# Editing a minibinder against a Bowmanella N-acetyltransferase

Our target is an N-acetyltransferase from Bowmanella.

Target sequence: MSIILRAAKPQDAALLSSLALRAKAHWAYSADFMASVEAELTVSSAQLANSDWLCQVAICRGDIVGYALLDTKNPVRWILDAMFVEPKMMGHGVGRRLMAWVKTSMQQKQCLELLIASDPNAESFYLRMGAERIGETPSDSIAGRVLPLLRIKEAADAVE

Starting binder: SPREALVREIFEAFDLTPLQRRRVREAIRDVQRDYLNYSDDTEAQFWEKLKNRILLARLLRYVFKEAKRGEGISEEEIERKTEEMLRRLQ

Computed backbone of the complex, before any changes:
Amino acid sequence: MSIILRAAKPQDAALLSSLALRAKAHWAYSADFMASVEAELTVSSAQLANSDWLCQVAICRGDIVGYALLDTKNPVRWILDAMFVEPKMMGHGVGRRLMAWVKTSMQQKQCLELLIASDPNAESFYLRMGAERIGETPSDSIAGRVLPLLRIKEAADAVE
Amino acid sequence: SPREALVREIFEAFDLTPLQRRRVREAIRDVQRDYLNYSDDTEAQFWEKLKNRILLARLLRYVFKEAKRGEGISEEEIERKTEEMLRRLQ
Repeated sequence: MSIILRAAKPQDAALLSSLALRAKAHWAYSADFMASVEAELTVSSAQLANSDWLCQVAICRGDIVGYALLDTKNPVRWILDAMFVEPKMMGHGVGRRLMAWVKTSMQQKQCLELLIASDPNAESFYLRMGAERIGETPSDSIAGRVLPLLRIKEAADAVE
Repeated sequence: SPREALVREIFEAFDLTPLQRRRVREAIRDVQRDYLNYSDDTEAQFWEKLKNRILLARLLRYVFKEAKRGEGISEEEIERKTEEMLRRLQ
């Protein structure tokens, strides 16, 4: 029930990689598909130690149950590189909590927009979180596959 | 233009090699292009938003990291150069 957020540590990398594989496999993808995307789902300790990447983990009862990984190399436009939730914890608000962290981070750093190349199974979630579909983008891992391309704009100003 | 003005100020503030100068121009151009490709903003609106000192500092840090890519520049040196530029651009 209680979800705690904290910054990822480099030593979390293997746990996050395993979680990403379990979460992706939840959608009944073939073994060949899963083998093809394994590299893109791998998180490294070097990546987590690099200040160009921001990563938050969600913890429930001492276990990591989700994470979000931001590519912040471009200072004005970030990329949500990964967001995964433990399958048994789906529907319990973990993703919403991680998206709130993403939006807060964008505001704190004055990031202007976030791009998301979404798994089709996750598109409706991102749309509910305020994303808009702006097109398609090629999959990095599977030739011929395209993914929904989504954008979240940082609100320029609150109505006063 | 605000882009060329920023480039000129960087070149005046630091003794850069021809390769580093090219990387400065490319870094700034690429950030602007990548943003404008997916934004409704005009170029003028983009540079108006860059008046925000937090965002400008983050752009400058990125530019210095790109200019010195592969040369082992320290975070301390990046921060010093960024602070100097922020002072010059006041």

Every structure here, and every gain, loss or tie, is a computational estimate rather than a measurement.

## 1. Y38→E, N52→Y and E75→D

Incorporating Y38→E, N52→Y and E75→D is predicted to reduce affinity sharply against our first reference, the starting binder. The variant finds no reliable pose, so we reason from the old contacts. Binder Y38 rests on target L115, I134 and L149, a greasy patch that probably suits glutamate poorly. Binder N52 hydrogen-bonds to target Q110, while binder E75 makes no lasting contact.

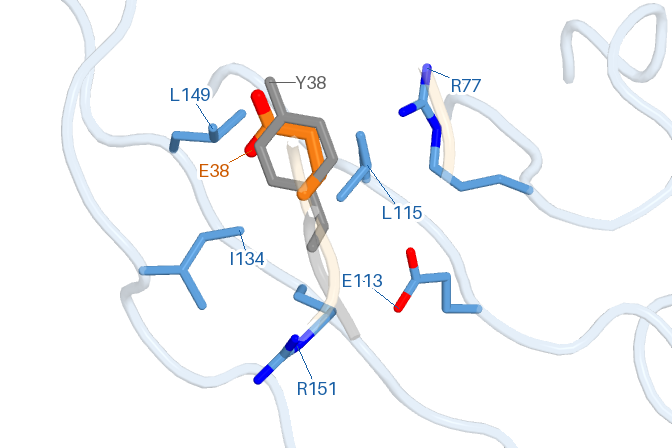
Y38→E near target L115, I134, L149 and R151, with the old side chain gray, the new one orange and target residues blue. The close-ups each come from a single predicted structure, whose polar contacts are dashed; the discussion ignores those that don't recur across predictions.

## 2. K49→M and Y62→E

Computationally, the binder carrying K49→M and Y62→E binds far less favorably than the reference, with no dependable placement. Binder K49 lies against target L112, a contact methionine could plausibly keep. Binder Y62 covers target K73 and P75, and I suspect glutamate cannot replace that ring, even with a lysine nearby.

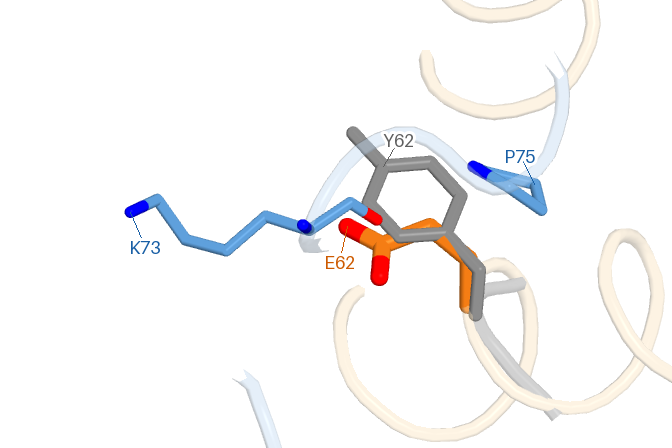
Y62→E, overlaid on the earlier pose, with target K73 and P75.

## 3. L50→I, R58→Q and L59→E

All told, the L50→I, R58→Q and L59→E variant is predicted to bind much more weakly, and its position is uncertain. In the reference, binder L50 only grazes target V76. On helix 4, R58 hydrogen-bonds to the backbone of target P75, and L59 leans on that proline. Pressing a charge against its nonpolar ring may be costly.

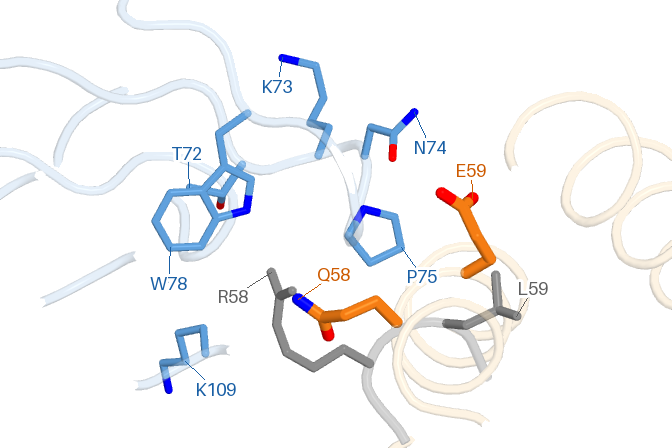
R58→Q and L59→E, overlaid on the earlier pose, around target P75 and K109.

## 4. R58→N and E75→D

If we introduce R58→N and E75→D, binding is expected to improve. The binder's arginine touched target P75 and K109 and hydrogen-bonded to the P75 backbone. The shorter asparagine bonds to the K109 backbone instead, perhaps with less flexibility to give up. Binder position 75 stays off the interface, so N58 is the likelier cause, though it is not tested alone. This becomes our reference.

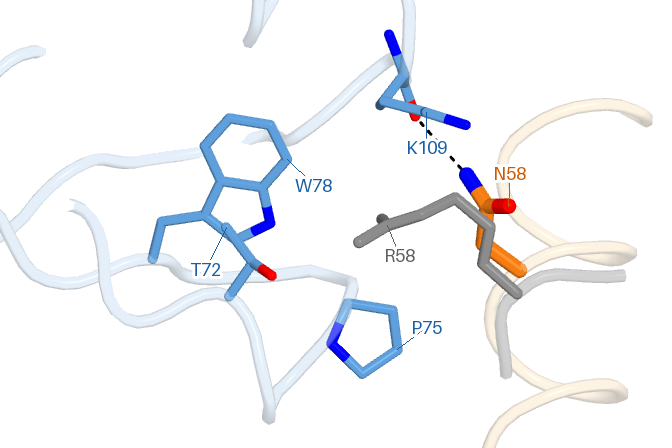
R58→N with target P75 and K109.

## 5. D34→M and L50→F

Incorporating D34→M and L50→F is predicted to lower affinity greatly. Binder D34 forms a salt bridge with target R77, whereas methionine manages only a backbone hydrogen bond. Binder F50 does gain packing on target V76, but elsewhere D40 loses its salt bridge to target R151, and I54 leaves target K109. The added packing apparently cannot cover those losses.

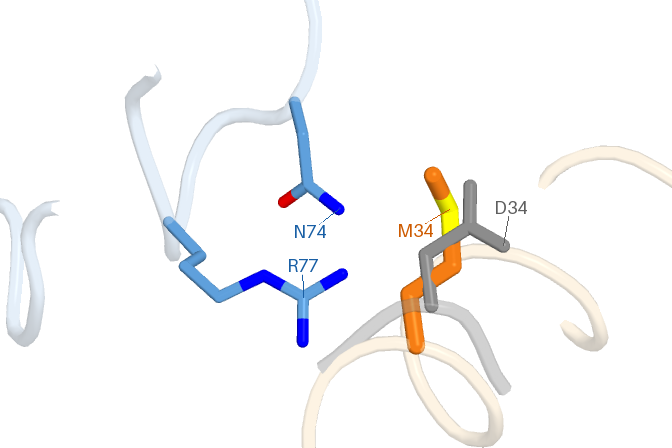
D34→M beside target N74 and R77.

## 6. N52→S and I54→V

Computationally, the binder with N52→S and I54→V compares unfavorably with the reference. In the loop before helix 4, serine keeps the hydrogen bond to target Q110 but loses asparagine's packing against it. Binder V54 still meets target K109 and Q110. Both side chains shrink, so a looser fit is a reasonable explanation.

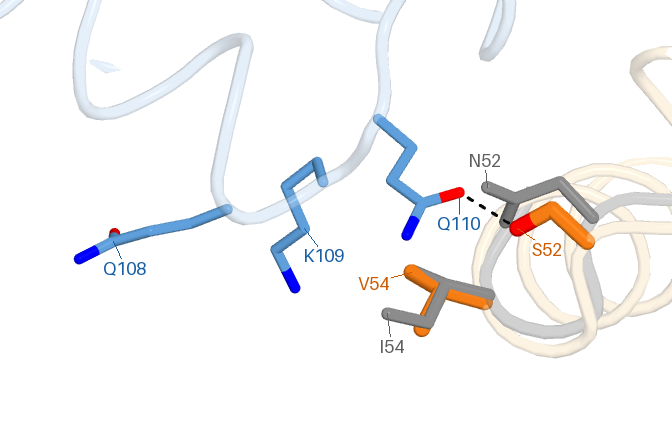
I54→V and N52→S beside target Q108, K109 and Q110.

## 7. Y35→F, L59→Q and K65→E

All told, the Y35→F, L59→Q and K65→E variant is modelled as binding far more weakly, without a trustworthy pose. Binder Y35 sits against target V76, L112 and E113, and phenylalanine removes its hydroxyl. Glutamine puts a polar group where leucine met target P75, and E65 reverses a charge that paired with target D52. Any of these could contribute.

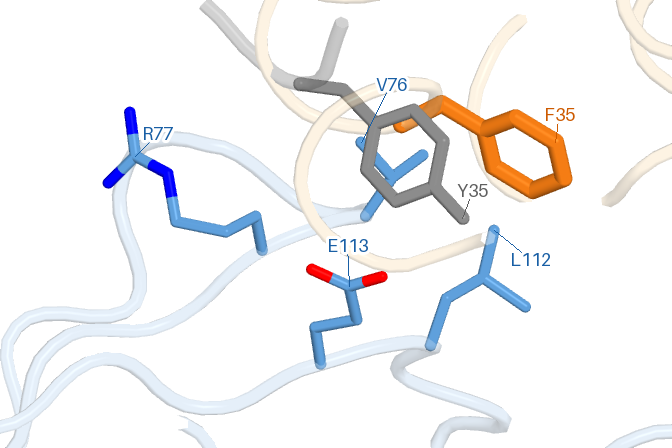
Y35→F, overlaid on the earlier pose, with target V76, L112 and E113.

## 8. N58→D and Y62→F

If N58→D and Y62→F go into the binder, predicted binding weakens drastically, and no clear pose emerges. Asparagine can donate a hydrogen bond to the backbone of target K109, and aspartate cannot, which may be the trouble. But binder Y62, beside target K73 and P75, loses its hydroxyl at the same time.

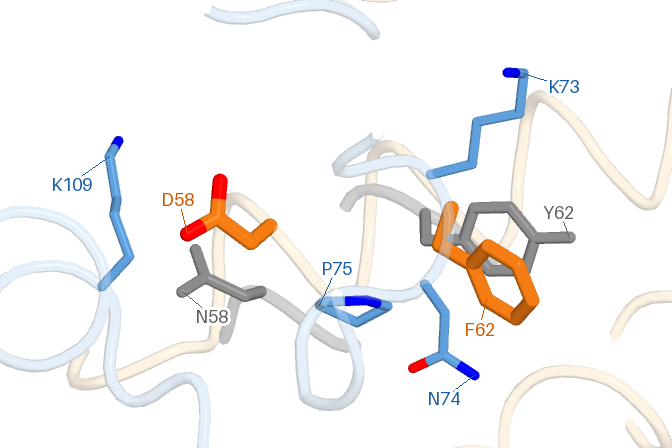
Y62→F and N58→D near target K73, P75 and K109.

## 9. S39→Q, D40→E and N58→Y

Incorporating S39→Q, D40→E and N58→Y is expected to cut affinity steeply, leaving the placement unresolved. Binder S39 brushes target E113 and R151, while D40 pairs with R151 close to the negative E132. Longer side chains may upset that loop's fit, and tyrosine is a bulky substitute for the asparagine bonded to target K109.

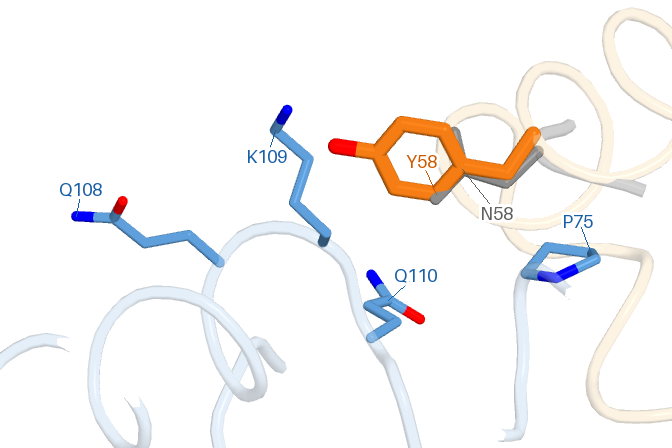
N58→Y among target P75, K109 and Q110.

## 10. K65→R and T82→V

Computationally, the binder carrying K65→R and T82→V binds more favorably than the reference. Yet position 65 loses its salt bridge to target D52, and neither new residue holds a steady contact. Elsewhere, binder Y35 gains a hydrogen bond to target E113, while binder D41 comes near that same negative charge. The contacts don't clearly explain the gain. We carry both edits forward.

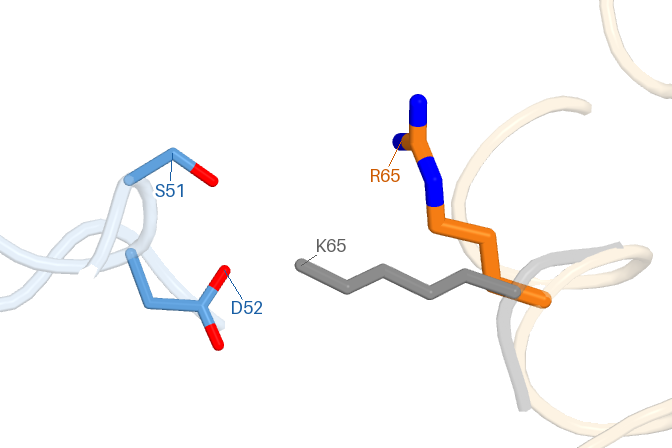
K65→R with target S51 and D52.

## 11. F46→Y, I54→E and L55→Q

All told, the F46→Y, I54→E and L55→Q variant is predicted to bind much more weakly, with no convincing pose. Binder F46 and L55 both touch target V76, L55 also reaches Q110 and L112, and I54 lies along K109 and Q110. Every edit adds polarity, and burying polar groups without partners is a likely penalty.

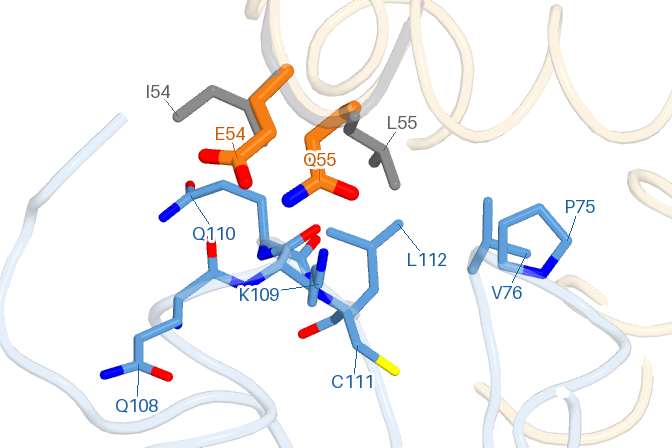
L55→Q and I54→E, overlaid on the earlier pose, near target V76, K109, Q110 and L112.

## 12. Y35→Q and L55→T

If we make Y35→Q and L55→T, binding is expected to fall a long way, and the binder cannot be placed reliably. The original residues share target V76 and L112, and Y35 also hydrogen-bonds to target E113. Smaller, polar replacements probably leave that hydrophobic surface poorly covered.

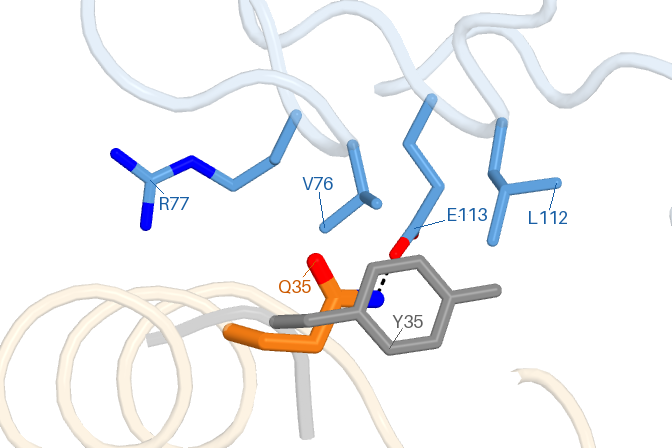
Y35→Q with target V76, L112 and E113.

## 13. D34→E, L59→F and K68→F

Incorporating D34→E, L59→F and K68→F is predicted to boost affinity. In the current reference, binder D34 hardly reaches target N74 and R77. Glutamate, one carbon longer, hydrogen-bonds to N74 and forms a salt bridge with R77. Binder F59 settles against target P75, which leucine was only skimming, and position 68 has no stable contact before or after. Better reach at 34 and 59 may both help. This is our new reference.

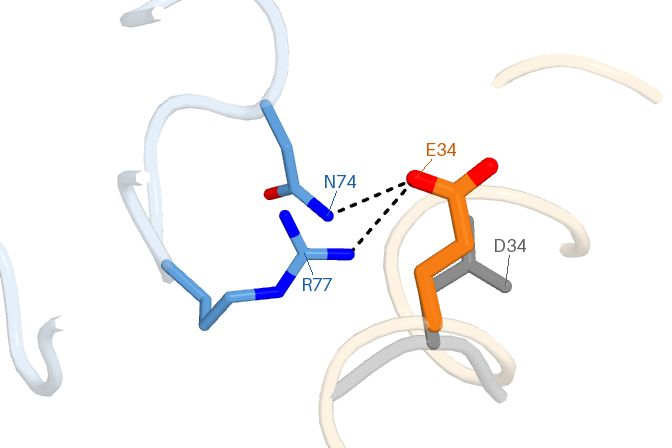
D34→E with target N74 and R77.

## 14. Y35→F, L55→M and F59→L

Computationally, the binder with Y35→F, L55→M and F59→L binds far worse than the reference, and the pose shifts. Binder F35 meets target V76 and R77, giving up L112 and the E113 hydrogen bond. Binder M55 trades target V76 and Q110 for E113, and L59 makes only glancing contact. Despite new contacts elsewhere, binder E34 loses its salt bridge and Y38 leaves target I134. Conservative edits together can evidently rearrange an interface.

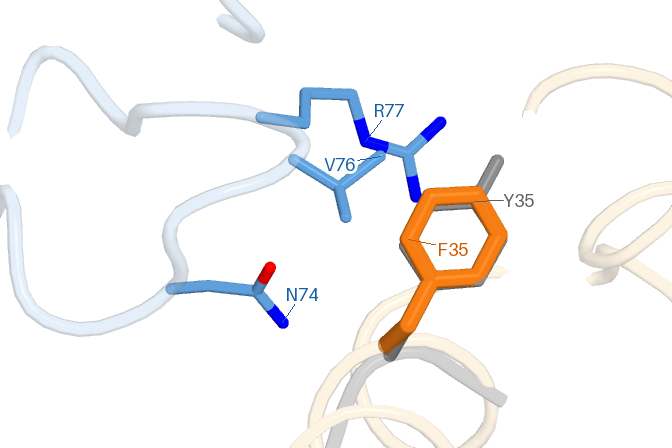
Y35→F, with the old binder overlaid on the new pose, near target N74, V76 and R77.

## 15. D40→N and D41→F

All told, the D40→N and D41→F variant is predicted to bind far more weakly and has no well-defined pose. These loop edits remove negative charges near target E132 and E113, which sounds helpful. But binder D40 also forms salt bridges with target R151 and K153, and losing those may outweigh any relief. Phenylalanine could bring its own cost.

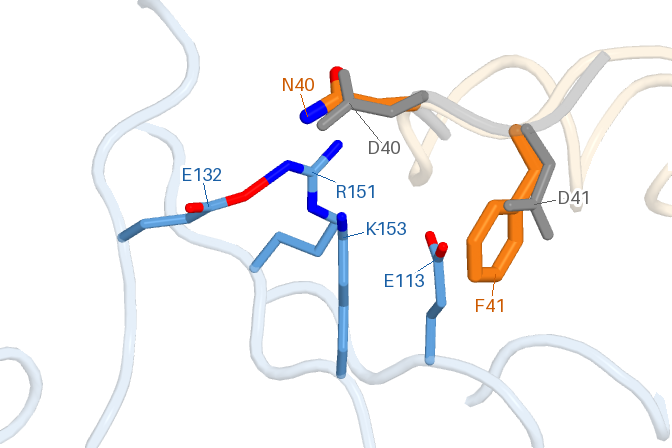
D40→N and D41→F, overlaid on the earlier pose, with target E113, E132, R151 and K153.

## 16. Y38→L, S39→A and K49→D

If Y38→L, S39→A and K49→D are introduced, modelled binding drops steeply, with no credible placement. Leucine is hydrophobic, but may not span target L115, I134 and L149 as tyrosine does. Alanine cannot make the side-chain hydrogen bond that serine can offer target E113, and aspartate puts a short, charged group beside target L112.

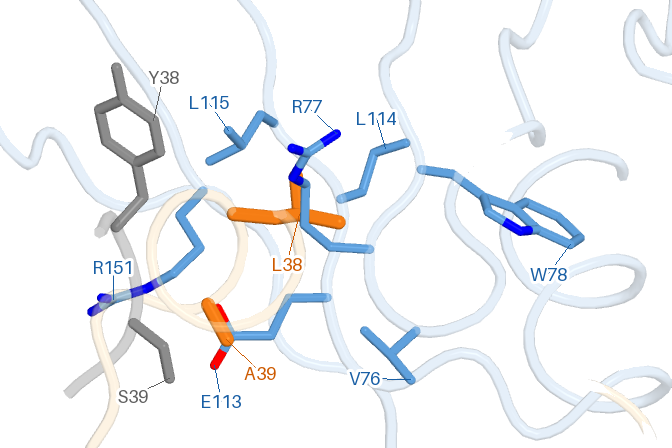
Y38→L and S39→A, overlaid on the earlier pose, near target E113, L115 and R151.

## 17. E34→D and Y35→K

Incorporating E34→D and Y35→K is expected to reduce affinity severely, leaving the pose in doubt. Aspartate shortens the reach to target N74 and R77, although earlier references tolerated it. That points toward binder K35, which might pair with target E113 but offers no ring to cover V76 and L112.

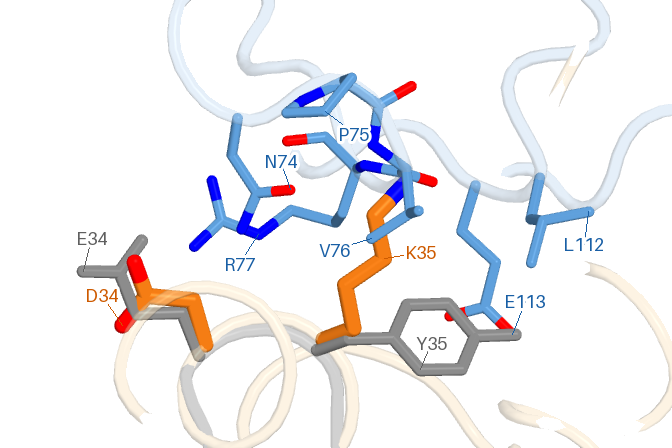
Y35→K and E34→D, overlaid on the earlier pose, near target N74, V76, R77 and E113.

## 18. K49→I, L50→F and L55→W

Computationally, the binder carrying K49→I, L50→F and L55→W binds much less favorably, without a settled pose. Binder K49 contacts target L112, L50 skims V76, and L55 fits among V76, Q110 and L112. All three replacements are hydrophobic, so I suspect shape: tryptophan in particular may crowd the site.

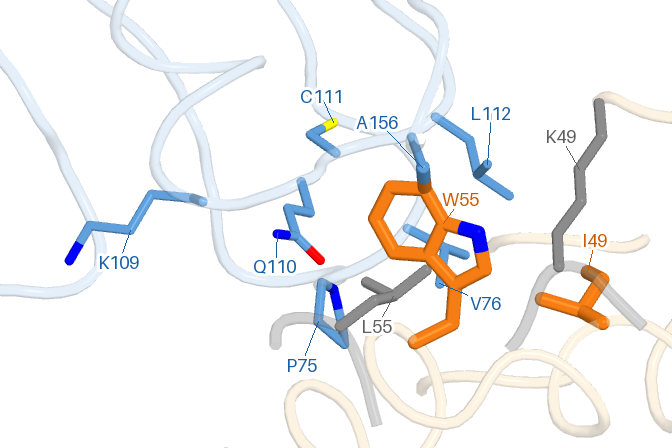
L55→W and K49→I near target V76, Q110 and L112.

## What this target wants

The best design comes from step 13, and it is predicted to bind far better than the start, with a confidently modelled interface. It carries D34→E, R58→N, L59→F, K65→R, K68→F, E75→D and T82→V.

Final binder: SPREALVREIFEAFDLTPLQRRRVREAIRDVQREYLNYSDDTEAQFWEKLKNRILLANFLRYVFREAFRGEGISDEEIERKVEEMLRRLQ

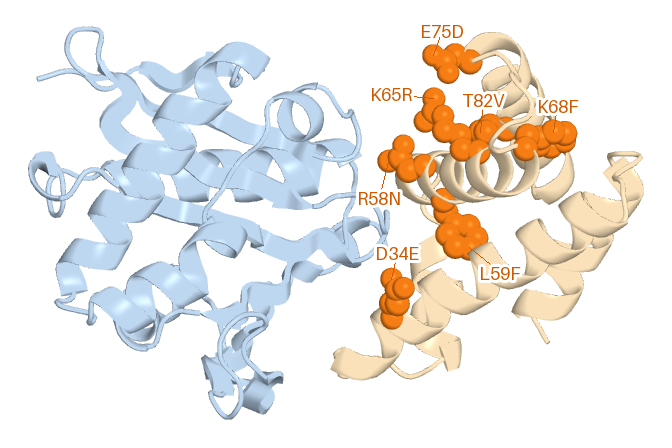
The final complex, with the target pale blue, the binder pale orange and side chains that differ from the start as orange spheres.

The edits came in groups, so our conclusions about single positions are inferences. The predictions favor a close-fitting hydrophobic center, with binder Y35, F46 and L55 on target V76, and Y35, K49 and L55 on target L112. They favor aromatic rings at the edges too: binder Y38 across target L115, I134 and L149, and F59 and Y62 against target P75.

Around that packing, they favor polar side chains of suitable length. Binder E34 reaches target N74 and R77, and D40 pairs with target R151 and K153. Binder Y35 and S39 hydrogen-bond to target E113, N52 to Q110, and N58 to the K109 backbone, with I54 packed alongside.

The predictions argue against removing the charges at binder positions 34 and 40, replacing either tyrosine at 35 or 38, or making 55 and 59 polar. Extra bulk at 50 and 55 also appears only in variants that fare poorly, so a greasy side chain seems to help only where its size fits.